# Designing an antibody Fv against an Arm DNA-binding domain-containing protein

The target was an Arm DNA-binding domain-containing protein from Myroides odoratimimus.

Target sequence (residues cited without a prefix): MMKTSLKIVLKKTKLSDGTYPINLRVTINRRSKFYKTPYSTAPKFWNAKVGEFTSKFPNFLQANRILSTLKQDASKVLDLMIEQEKEFTLEVFDSLLRPEKVCFNPRYPRVF

Starting Fv (heavy chain H: and light chain L:, each numbered sequentially): VH: QVQLVQSGAEVKKPGASVKVSCKASGYPLRNYYIHWVRQAPGQGLEWMGEIFIDVGLVNYNEKFKSRVTMTRDTSTSTVYMELSSLRSEDTAVYYCAREHFSYGMDLWGQGTTVTVSS VL: DIQMTQSPSSLSASVGDRVTITCRASQGDIWDFAWYQQKPGKAPKLLIYSTSYLFTGVPSRFSGSGSGTDFTFTISSLQPEDIATYYCQQDDPHSSTFGQGTKLEIK

Folding the sequences together gives this model.
Amino acid sequence: MMKTSLKIVLKKTKLSDGTYPINLRVTINRRSKFYKTPYSTAPKFWNAKVGEFTSKFPNFLQANRILSTLKQDASKVLDLMIEQEKEFTLEVFDSLLRPEKVCFNPRYPRVF
Amino acid sequence: QVQLVQSGAEVKKPGASVKVSCKASGYPLRNYYIHWVRQAPGQGLEWMGEIFIDVGLVNYNEKFKSRVTMTRDTSTSTVYMELSSLRSEDTAVYYCAREHFSYGMDLWGQGTTVTVSS
Amino acid sequence: DIQMTQSPSSLSASVGDRVTITCRASQGDIWDFAWYQQKPGKAPKLLIYSTSYLFTGVPSRFSGSGSGTDFTFTISSLQPEDIATYYCQQDDPHSSTFGQGTKLEIK
Repeated sequence: MMKTSLKIVLKKTKLSDGTYPINLRVTINRRSKFYKTPYSTAPKFWNAKVGEFTSKFPNFLQANRILSTLKQDASKVLDLMIEQEKEFTLEVFDSLLRPEKVCFNPRYPRVF
Repeated sequence: QVQLVQSGAEVKKPGASVKVSCKASGYPLRNYYIHWVRQAPGQGLEWMGEIFIDVGLVNYNEKFKSRVTMTRDTSTSTVYMELSSLRSEDTAVYYCAREHFSYGMDLWGQGTTVTVSS
Repeated sequence: DIQMTQSPSSLSASVGDRVTITCRASQGDIWDFAWYQQKPGKAPKLLIYSTSYLFTGVPSRFSGSGSGTDFTFTISSLQPEDIATYYCQQDDPHSSTFGQGTKLEIK
């Protein structure tokens, strides 16, 4: 069974500045990996049900747009894995999340 | 092709500033961190800070926080690192490096040599 | 900030040897951990990300492991082209830290 999930979450571990990191959680077949986002915040600014900032957060519309874009990019990788019949693992997900191979620099092979 | 191309070598006097550019080509900068990492002659790698391109959010190493500024120009796919109040100990090769939110700096610029001498 | 203590600082080994390099973090909440190779005069190259994931195109003789504060990088059978300095790196949402490096020489 190929079961996948994407969710923007507020982590439980506090940073040195007193805020909590916001991560993208990718789950493939009951295994999860957390990907960093540029945001951290206090719980009072976070809506855990939706996975987004509340309107009390300064610039919440821009922040939520960025988080949505990150989630959409991850979703496109999952779709590509289905379309190309790739093995459904976090390792394959990671390899496809990376940018296309640089023609001048062969050490970064093109992924599609 | 995707690559990071940095501006050329600089020679500066103590107290001056330097502004190094890092241009991404072959791919628009989106959902990336650009890190700046320096390496003094014969020394290891030292992380200076990062900028998340889409919104210009920065995180600086505390050591450099009072002297470093990182900015970006999304229309030219270019990021900048400016280091002020230069000292001889700032003599180093300065690298930009890309990190897509998946982890690791998987694409590095060629490096920019900055020499600070009186 | 988290400090990374990398050991050894240098080592010399023969072709075919198993080489092990370690890094210890000053704190245990490491978000992400990576290993880089740098040859003289060149920019570093990513070898391993997320502790144990081999970067695309990197030979399978390279591997990584670890948890908590202790991380290990291994070359299972050393090759002549592996002459380089190797760096560990931790990453968290606000900062990143490299180890001081391990210079690997081949006899």

All structures and binding outcomes here were computed rather than measured.

## Mutant 1

With H:L57->Y, H:G104->Y, H:L107->P and L:F55->V, predicted binding went down. H:L57 had rested against P38 and Y39, while the other positions had little or no target contact. The mutant could not be placed reliably on the target, so contacts could not explain the loss.

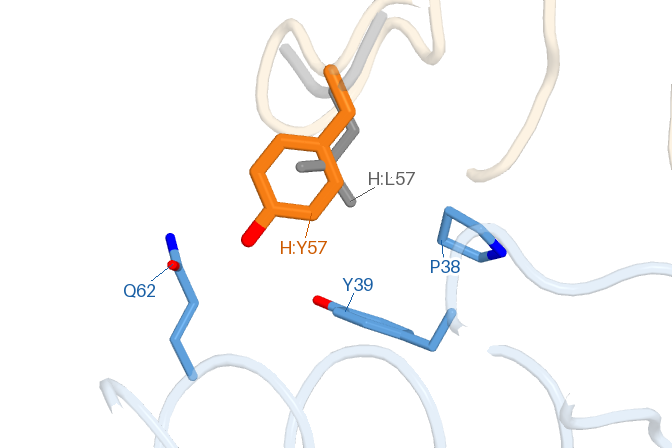
H:L57->Y beside P38, Y39 and Q62, with the old side chain gray, the new one orange and target residues blue. Throughout, dashed lines are the polar contacts of just the one model drawn; the description keeps to bonds found in a majority of the models.

## Mutant 2

Introducing L:L54->R kept predicted affinity about the same. The pose shifted, but neither side chain at this CDR-L2 position made lasting contact with the target. The starting design was retained.

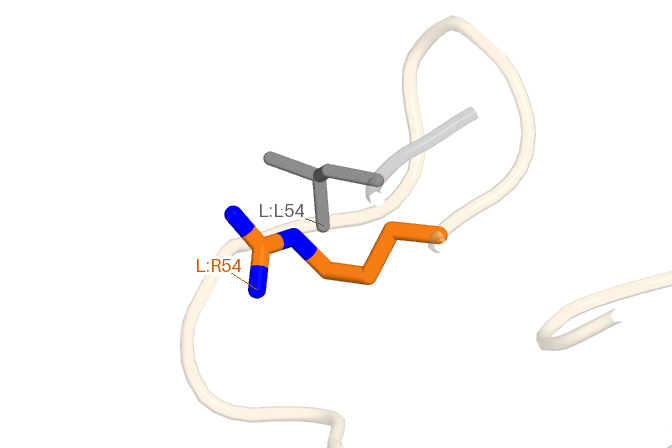
L:L54->R, with no target residue near enough to draw.

## Mutant 3

The combination H:L57->I, H:H100->Y and L:P93->D was predicted to come out far ahead of the starting design. H:I57 still lay against P38 and Y39. In CDR-H3, H:Y100 reached beyond the histidine's partner, L97, to R98 and P99. In CDR-L3, L:D93 gave up proline's contact with L15 but kept P21, adding a salt bridge to K11 and a hydrogen bond to N23.

The pose shifted, and H:Y103 gained a hydrogen bond to D94. Broader packing and charge pairing plausibly helped, though no mutation was tested alone. All three were carried forward.

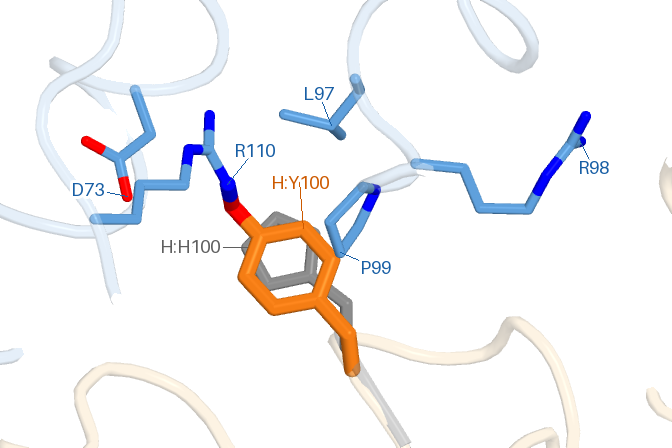
H:H100->Y with D73, L97, R98 and P99.

## Mutant 4

The H:V55->N mutant showed much poorer predicted binding than the best design so far. This CDR-H2 valine had packed against the helical residues Q62 and I66. Asparagine kept I66 and hydrogen-bonded to Y39 but lost Q62, suggesting that a polar bond was a poor substitute for nonpolar packing here.

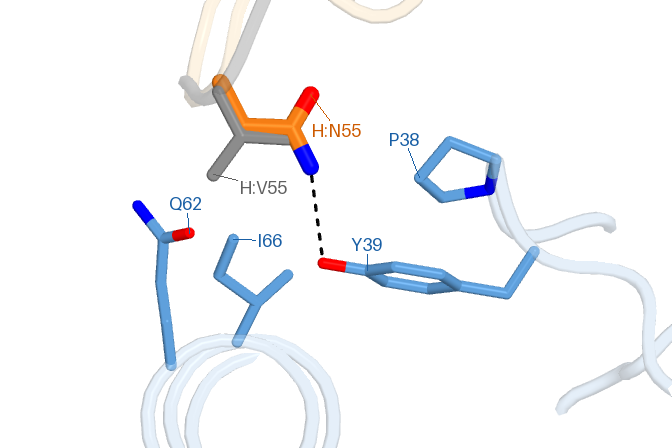
H:V55->N among P38, Y39, Q62 and I66.

## Mutant 5

With H:Y103->R, the modelled grip on the target was tighter than before. The CDR-H3 tyrosine had contacted Y35, D94 and L97, hydrogen-bonding to D94. Arginine lost Y35 but formed a salt bridge with D94 and hydrogen bonds to the backbone of D94 and L97. Its positive, donor-rich tip probably suited this acidic site better. The mutation was kept.

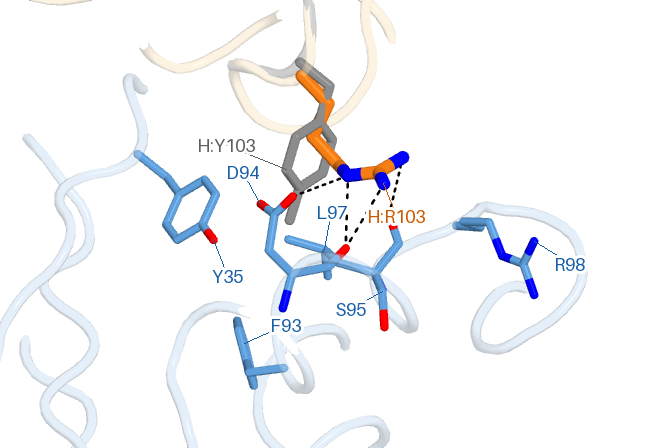
H:Y103->R near Y35, D94, L97 and R98.

## Mutant 6

With H:F101->M, H:S102->G, L:W31->D and L:D32->N, predicted recognition improved over the best design so far. H:M101 retained phenylalanine's contacts with Y35 and L70, exchanging D73 and L97 for L24. H:G102 lost serine's Y35 packing and bond to the K36 backbone. L:D31 lost tryptophan's packing against K11 and F34 and, like L:N32, only grazed the target.

Nearby, L:D92 gained a salt bridge and L:D29 a backbone hydrogen bond, both with K11. Smaller or more flexible side chains may have let the loops settle better, but their separate effects were unresolved. All four were carried forward.

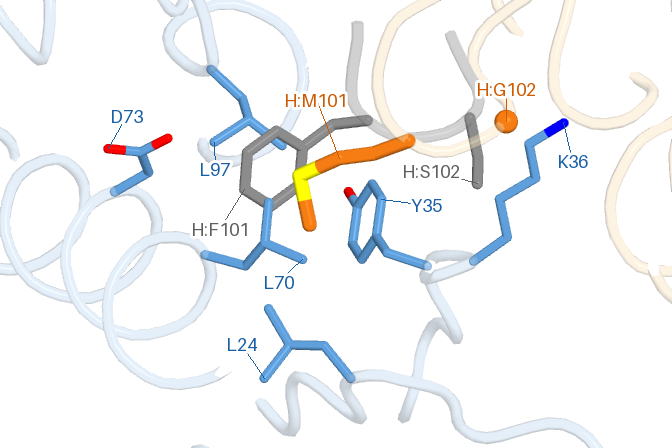
H:F101->M and H:S102->G with L24, Y35, K36 and L70.

## Mutant 7

With H:N31->Y, H:F52->S, H:V55->G and L:S50->A, computed binding fell sharply. The shortened CDR-H2 side chains no longer covered Q62 and I66, and L:A50 could not hydrogen-bond to K33. In a shifted pose, H:Y31 bonded to D73 and H:S52 to the P38 backbone, apparently without making up for those losses.

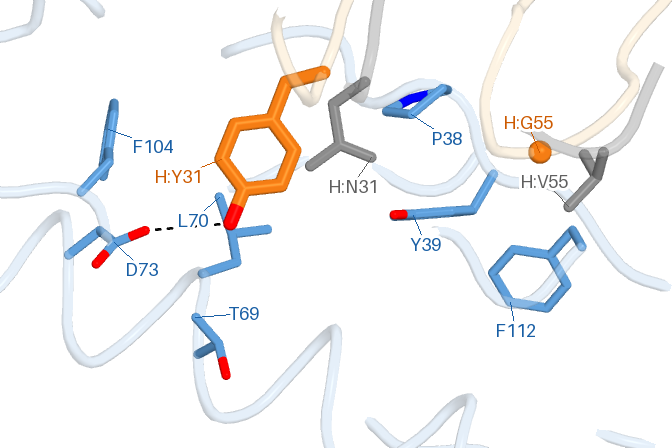
H:N31->Y and H:V55->G near P38, Y39, L70 and D73, with the old binder laid onto the new pose.

## Mutant 8

Introducing H:V55->D, L:D31->I, L:D92->W and L:D93->P lowered predicted affinity. L:W92 and L:P93 packed around L15, but CDR-L3 lost its salt bridges to K11, which the uncharged L:I31 could not replace. H:D55, like the earlier asparagine, traded Q62 packing for a bond to Y39. Either loss could have contributed.

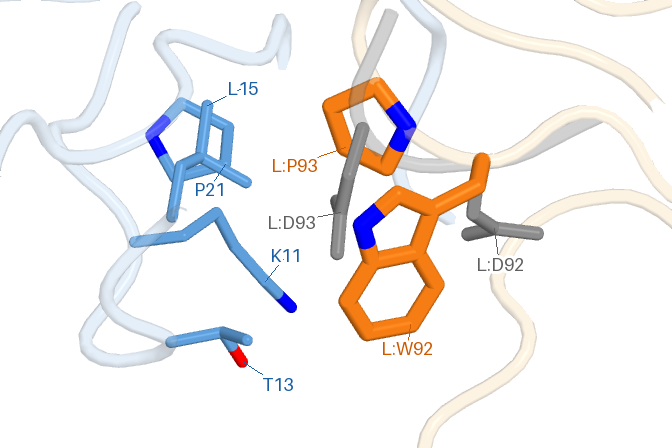
L:D93->P and L:D92->W beside K11, T13, L15 and P21.

## Mutant 9

L:S50->W was predicted to fall behind the best design so far. Serine had hydrogen-bonded to K33, whereas tryptophan spread across K33, Y35 and D94. Elsewhere, L:D29 lost its bond to K11, and H:D106 approached the similarly charged E100. The extra bulk may have disturbed more than it added.

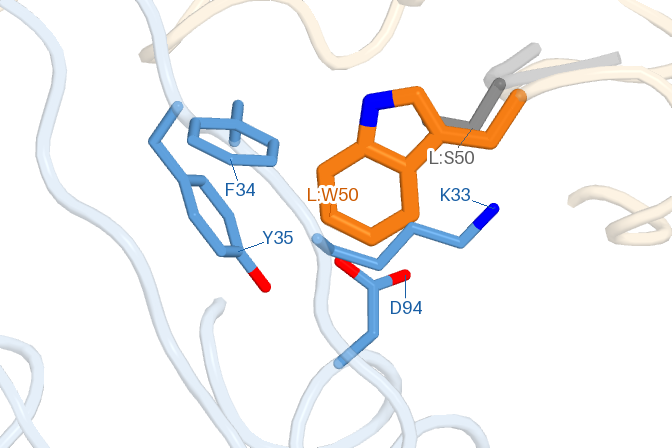
L:S50->W with K33, F34, Y35 and D94.

## Mutant 10

The L:D92->Q mutant showed essentially unchanged predicted binding. Glutamine lost the salt bridge to K11, but L:D31 formed one instead, suggesting that neighbouring acidic residues could cover for each other. The mutation was not kept.

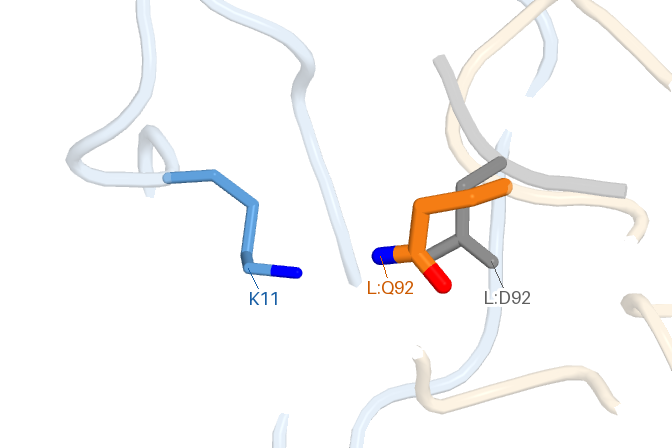
L:D92->Q beside K11.

## Mutant 11

With H:G102->I, the modelled grip was looser than before. Glycine had only brushed K36, while isoleucine packed against Y35 and K36. However, the adjacent H:R103 lost its Y35 contact and D94 salt bridge, so the branched side chain probably crowded its neighbour.

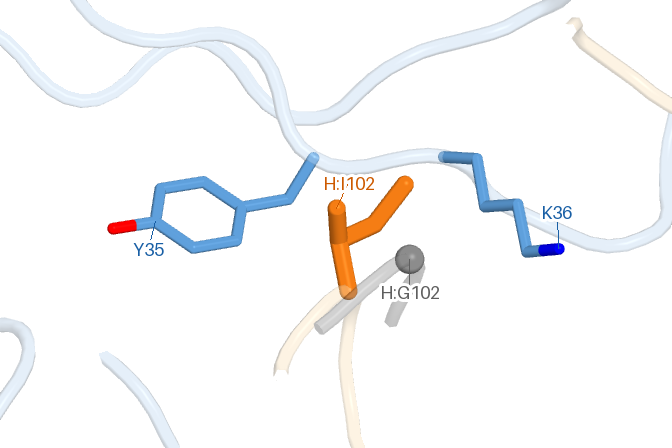
H:G102->I next to Y35 and K36.

## Mutant 12

With H:R30->H, H:N31->W, L:D31->G and L:S50->E, predicted recognition was far poorer than in the best design so far. H:H30 lost arginine's salt bridge to D73, H:W31 left L70 for T69 and C103, and L:G31 made no stable contact. L:E50 paired with K33 but also sat near the acidic D94, and L:D92 lost its K11 bridge. Poorer charge matching overall was a plausible cause.

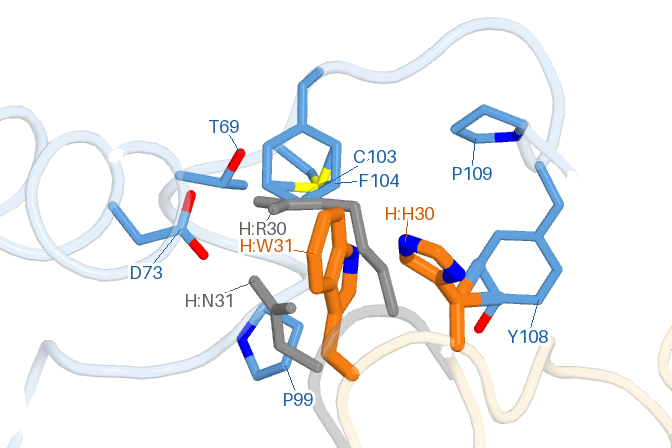
H:N31->W and H:R30->H near T69, D73, C103 and Y108.

## Mutant 13

With H:Y33->T, H:G102->L and L:Y53->L, predicted binding dropped steeply. H:Y33 had lain against K36 and P38 and hydrogen-bonded to the T37 backbone, and threonine did none of this. L:L53 kept D94 but lost K33 and E91, while H:L102 put bulk against Y35 and K36. The pose shifted, perhaps through both lost aromatic packing and crowding.

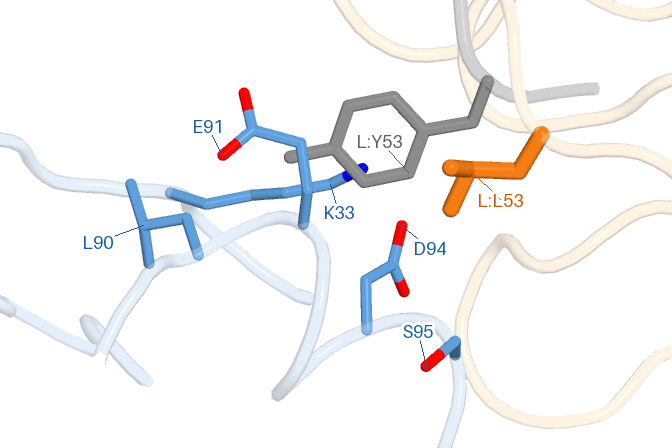
L:Y53->L with K33, L90, E91 and D94.

## Mutant 14

Introducing L:D93->Y left predicted affinity about level. Tyrosine gave up the K11 salt bridge but still packed against K11, L15 and P21, and added T13. The broader contact may have offset the missing charge. The aspartate was retained.

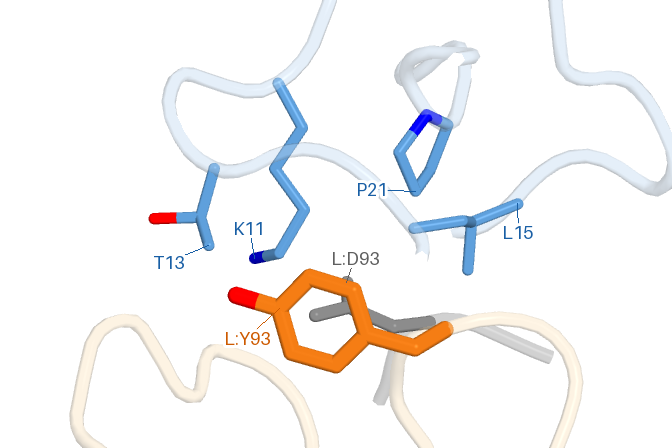
L:D93->Y among K11, T13, L15 and P21.

## Mutant 15

The combination H:Y27->F, H:Y33->R, L:D31->S and L:D91->E was predicted to finish far behind the best design so far. H:F27 lost tyrosine's hold on E100, and H:R33 replaced aromatic packing with a positive charge beside K36, where repulsion was likely. L:E91 preserved the K36 salt bridge, and L:S31 remained peripheral. The pose shifted, and H:R30 lost its bridge to D73.

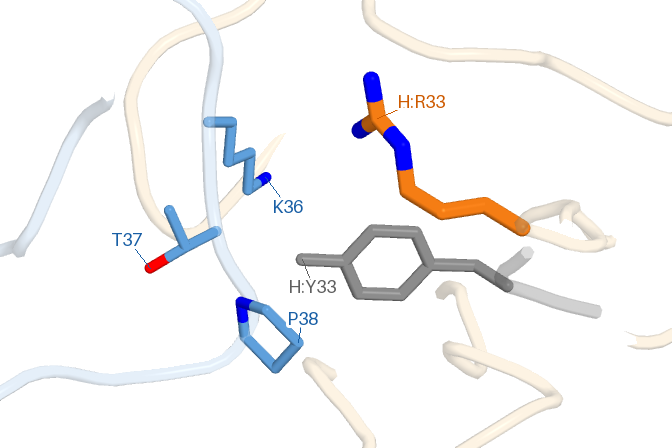
H:Y33->R beside K36, T37 and P38.

## Mutant 16

The mutant carrying H:Y27->S, H:H35->R and H:Y100->F showed much weaker predicted binding. H:S27 scarcely reached E100. H:F100 still packed against L97 and P99 but lacked the hydroxyl that had bonded to D73. Where histidine had only skimmed K36, H:R35 brought a like charge close, and H:E99 lost its K36 salt bridge. The arginine may have disrupted that lysine's acidic surroundings.

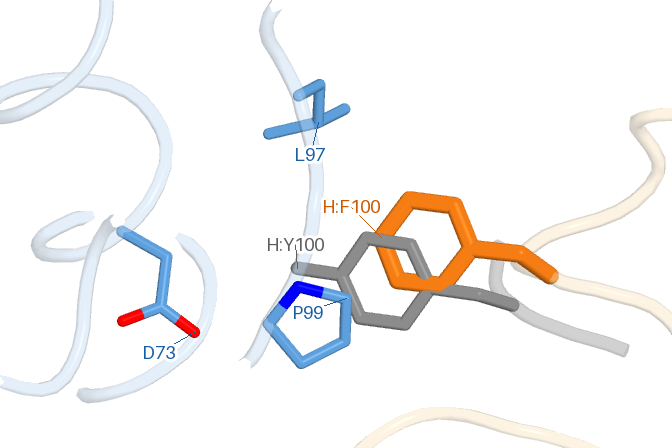
H:Y100->F with D73, L97 and P99.

## Mutant 17

With H:Y33->D, H:V55->N, L:D29->Y and L:T56->W, the modelled grip loosened. H:D33 gained a salt bridge to K36 at the cost of tyrosine's packing and T37 bond, and H:N55 again lost Q62. The light-chain mutations removed hydrogen bonds to K11, T13 and R98. The new charge pair apparently could not offset these losses.

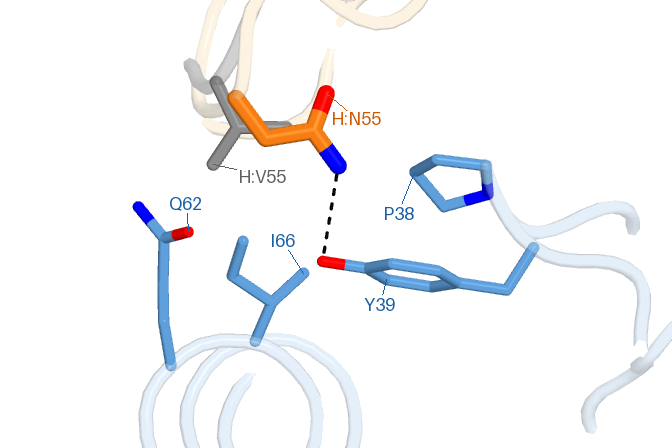
H:V55->N near P38, Y39, Q62 and I66.

## Mutant 18

With H:Y27->L, H:M101->L, L:D31->T and L:T56->S, predicted recognition was poorer than in the best design so far. H:L101 kept Y35 and L70 but missed L24, perhaps for lack of methionine's reach. H:L27 lost the bond to the E100 backbone, L:S56 lost the bond to R98, and L:T31 stayed marginal. No single cause could be separated out.

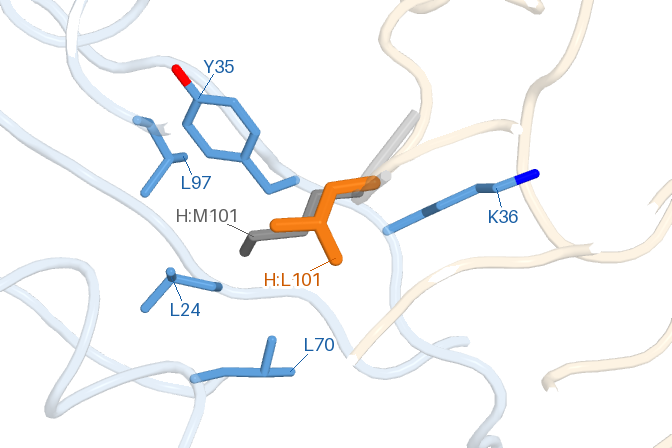
H:M101->L with L24, Y35, K36 and L70.

## The final design

The best design overall was mutant 6, predicted to bind far better than the start. It carried H:L57->I, H:H100->Y, H:F101->M, H:S102->G, H:Y103->R, L:W31->D, L:D32->N and L:P93->D.

Final sequence: VH: QVQLVQSGAEVKKPGASVKVSCKASGYPLRNYYIHWVRQAPGQGLEWMGEIFIDVGIVNYNEKFKSRVTMTRDTSTSTVYMELSSLRSEDTAVYYCAREYMGRGMDLWGQGTTVTVSS VL: DIQMTQSPSSLSASVGDRVTITCRASQGDIDNFAWYQQKPGKAPKLLIYSTSYLFTGVPSRFSGSGSGTDFTFTISSLQPEDIATYYCQQDDDHSSTFGQGTKLEIK

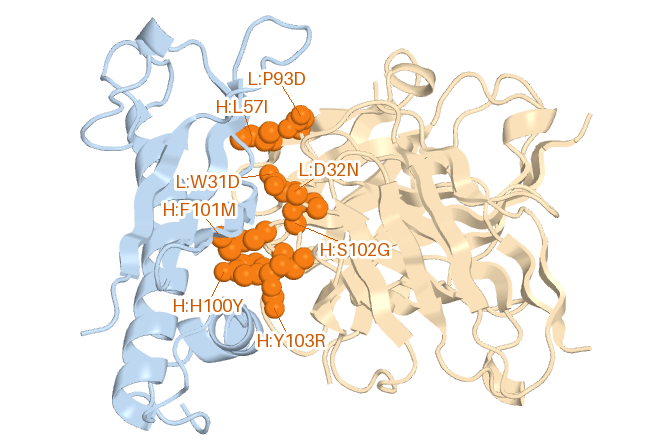
The final complex, with the target pale blue, the binder pale orange and side chains that differ from the start as orange spheres.

## What the target wanted from a binder

The predictions favored matched charges: H:E50, H:E99 and L:D91 around K36, H:R30 at D73, and H:R103 at D94. That last arginine was the only gain traced to a single mutation. Acidic light-chain residues suited K11, although either L:D92 or L:D93 could be replaced with little effect.

They also favored nonpolar packing by H:F52, H:V55 and H:I57 across P38, Y39, Q62 and I66, and by H:M101 against L24, Y35 and L70. Tyrosines H:Y27, H:Y33 and H:Y100 combined packing with hydrogen bonds, though the evidence for them came from combined mutations.

The models argued against a polar replacement for H:V55, bulk in place of H:G102 or L:S50 and, less directly, positive charge near K36. Added contacts tended not to improve predicted binding when they displaced existing interactions.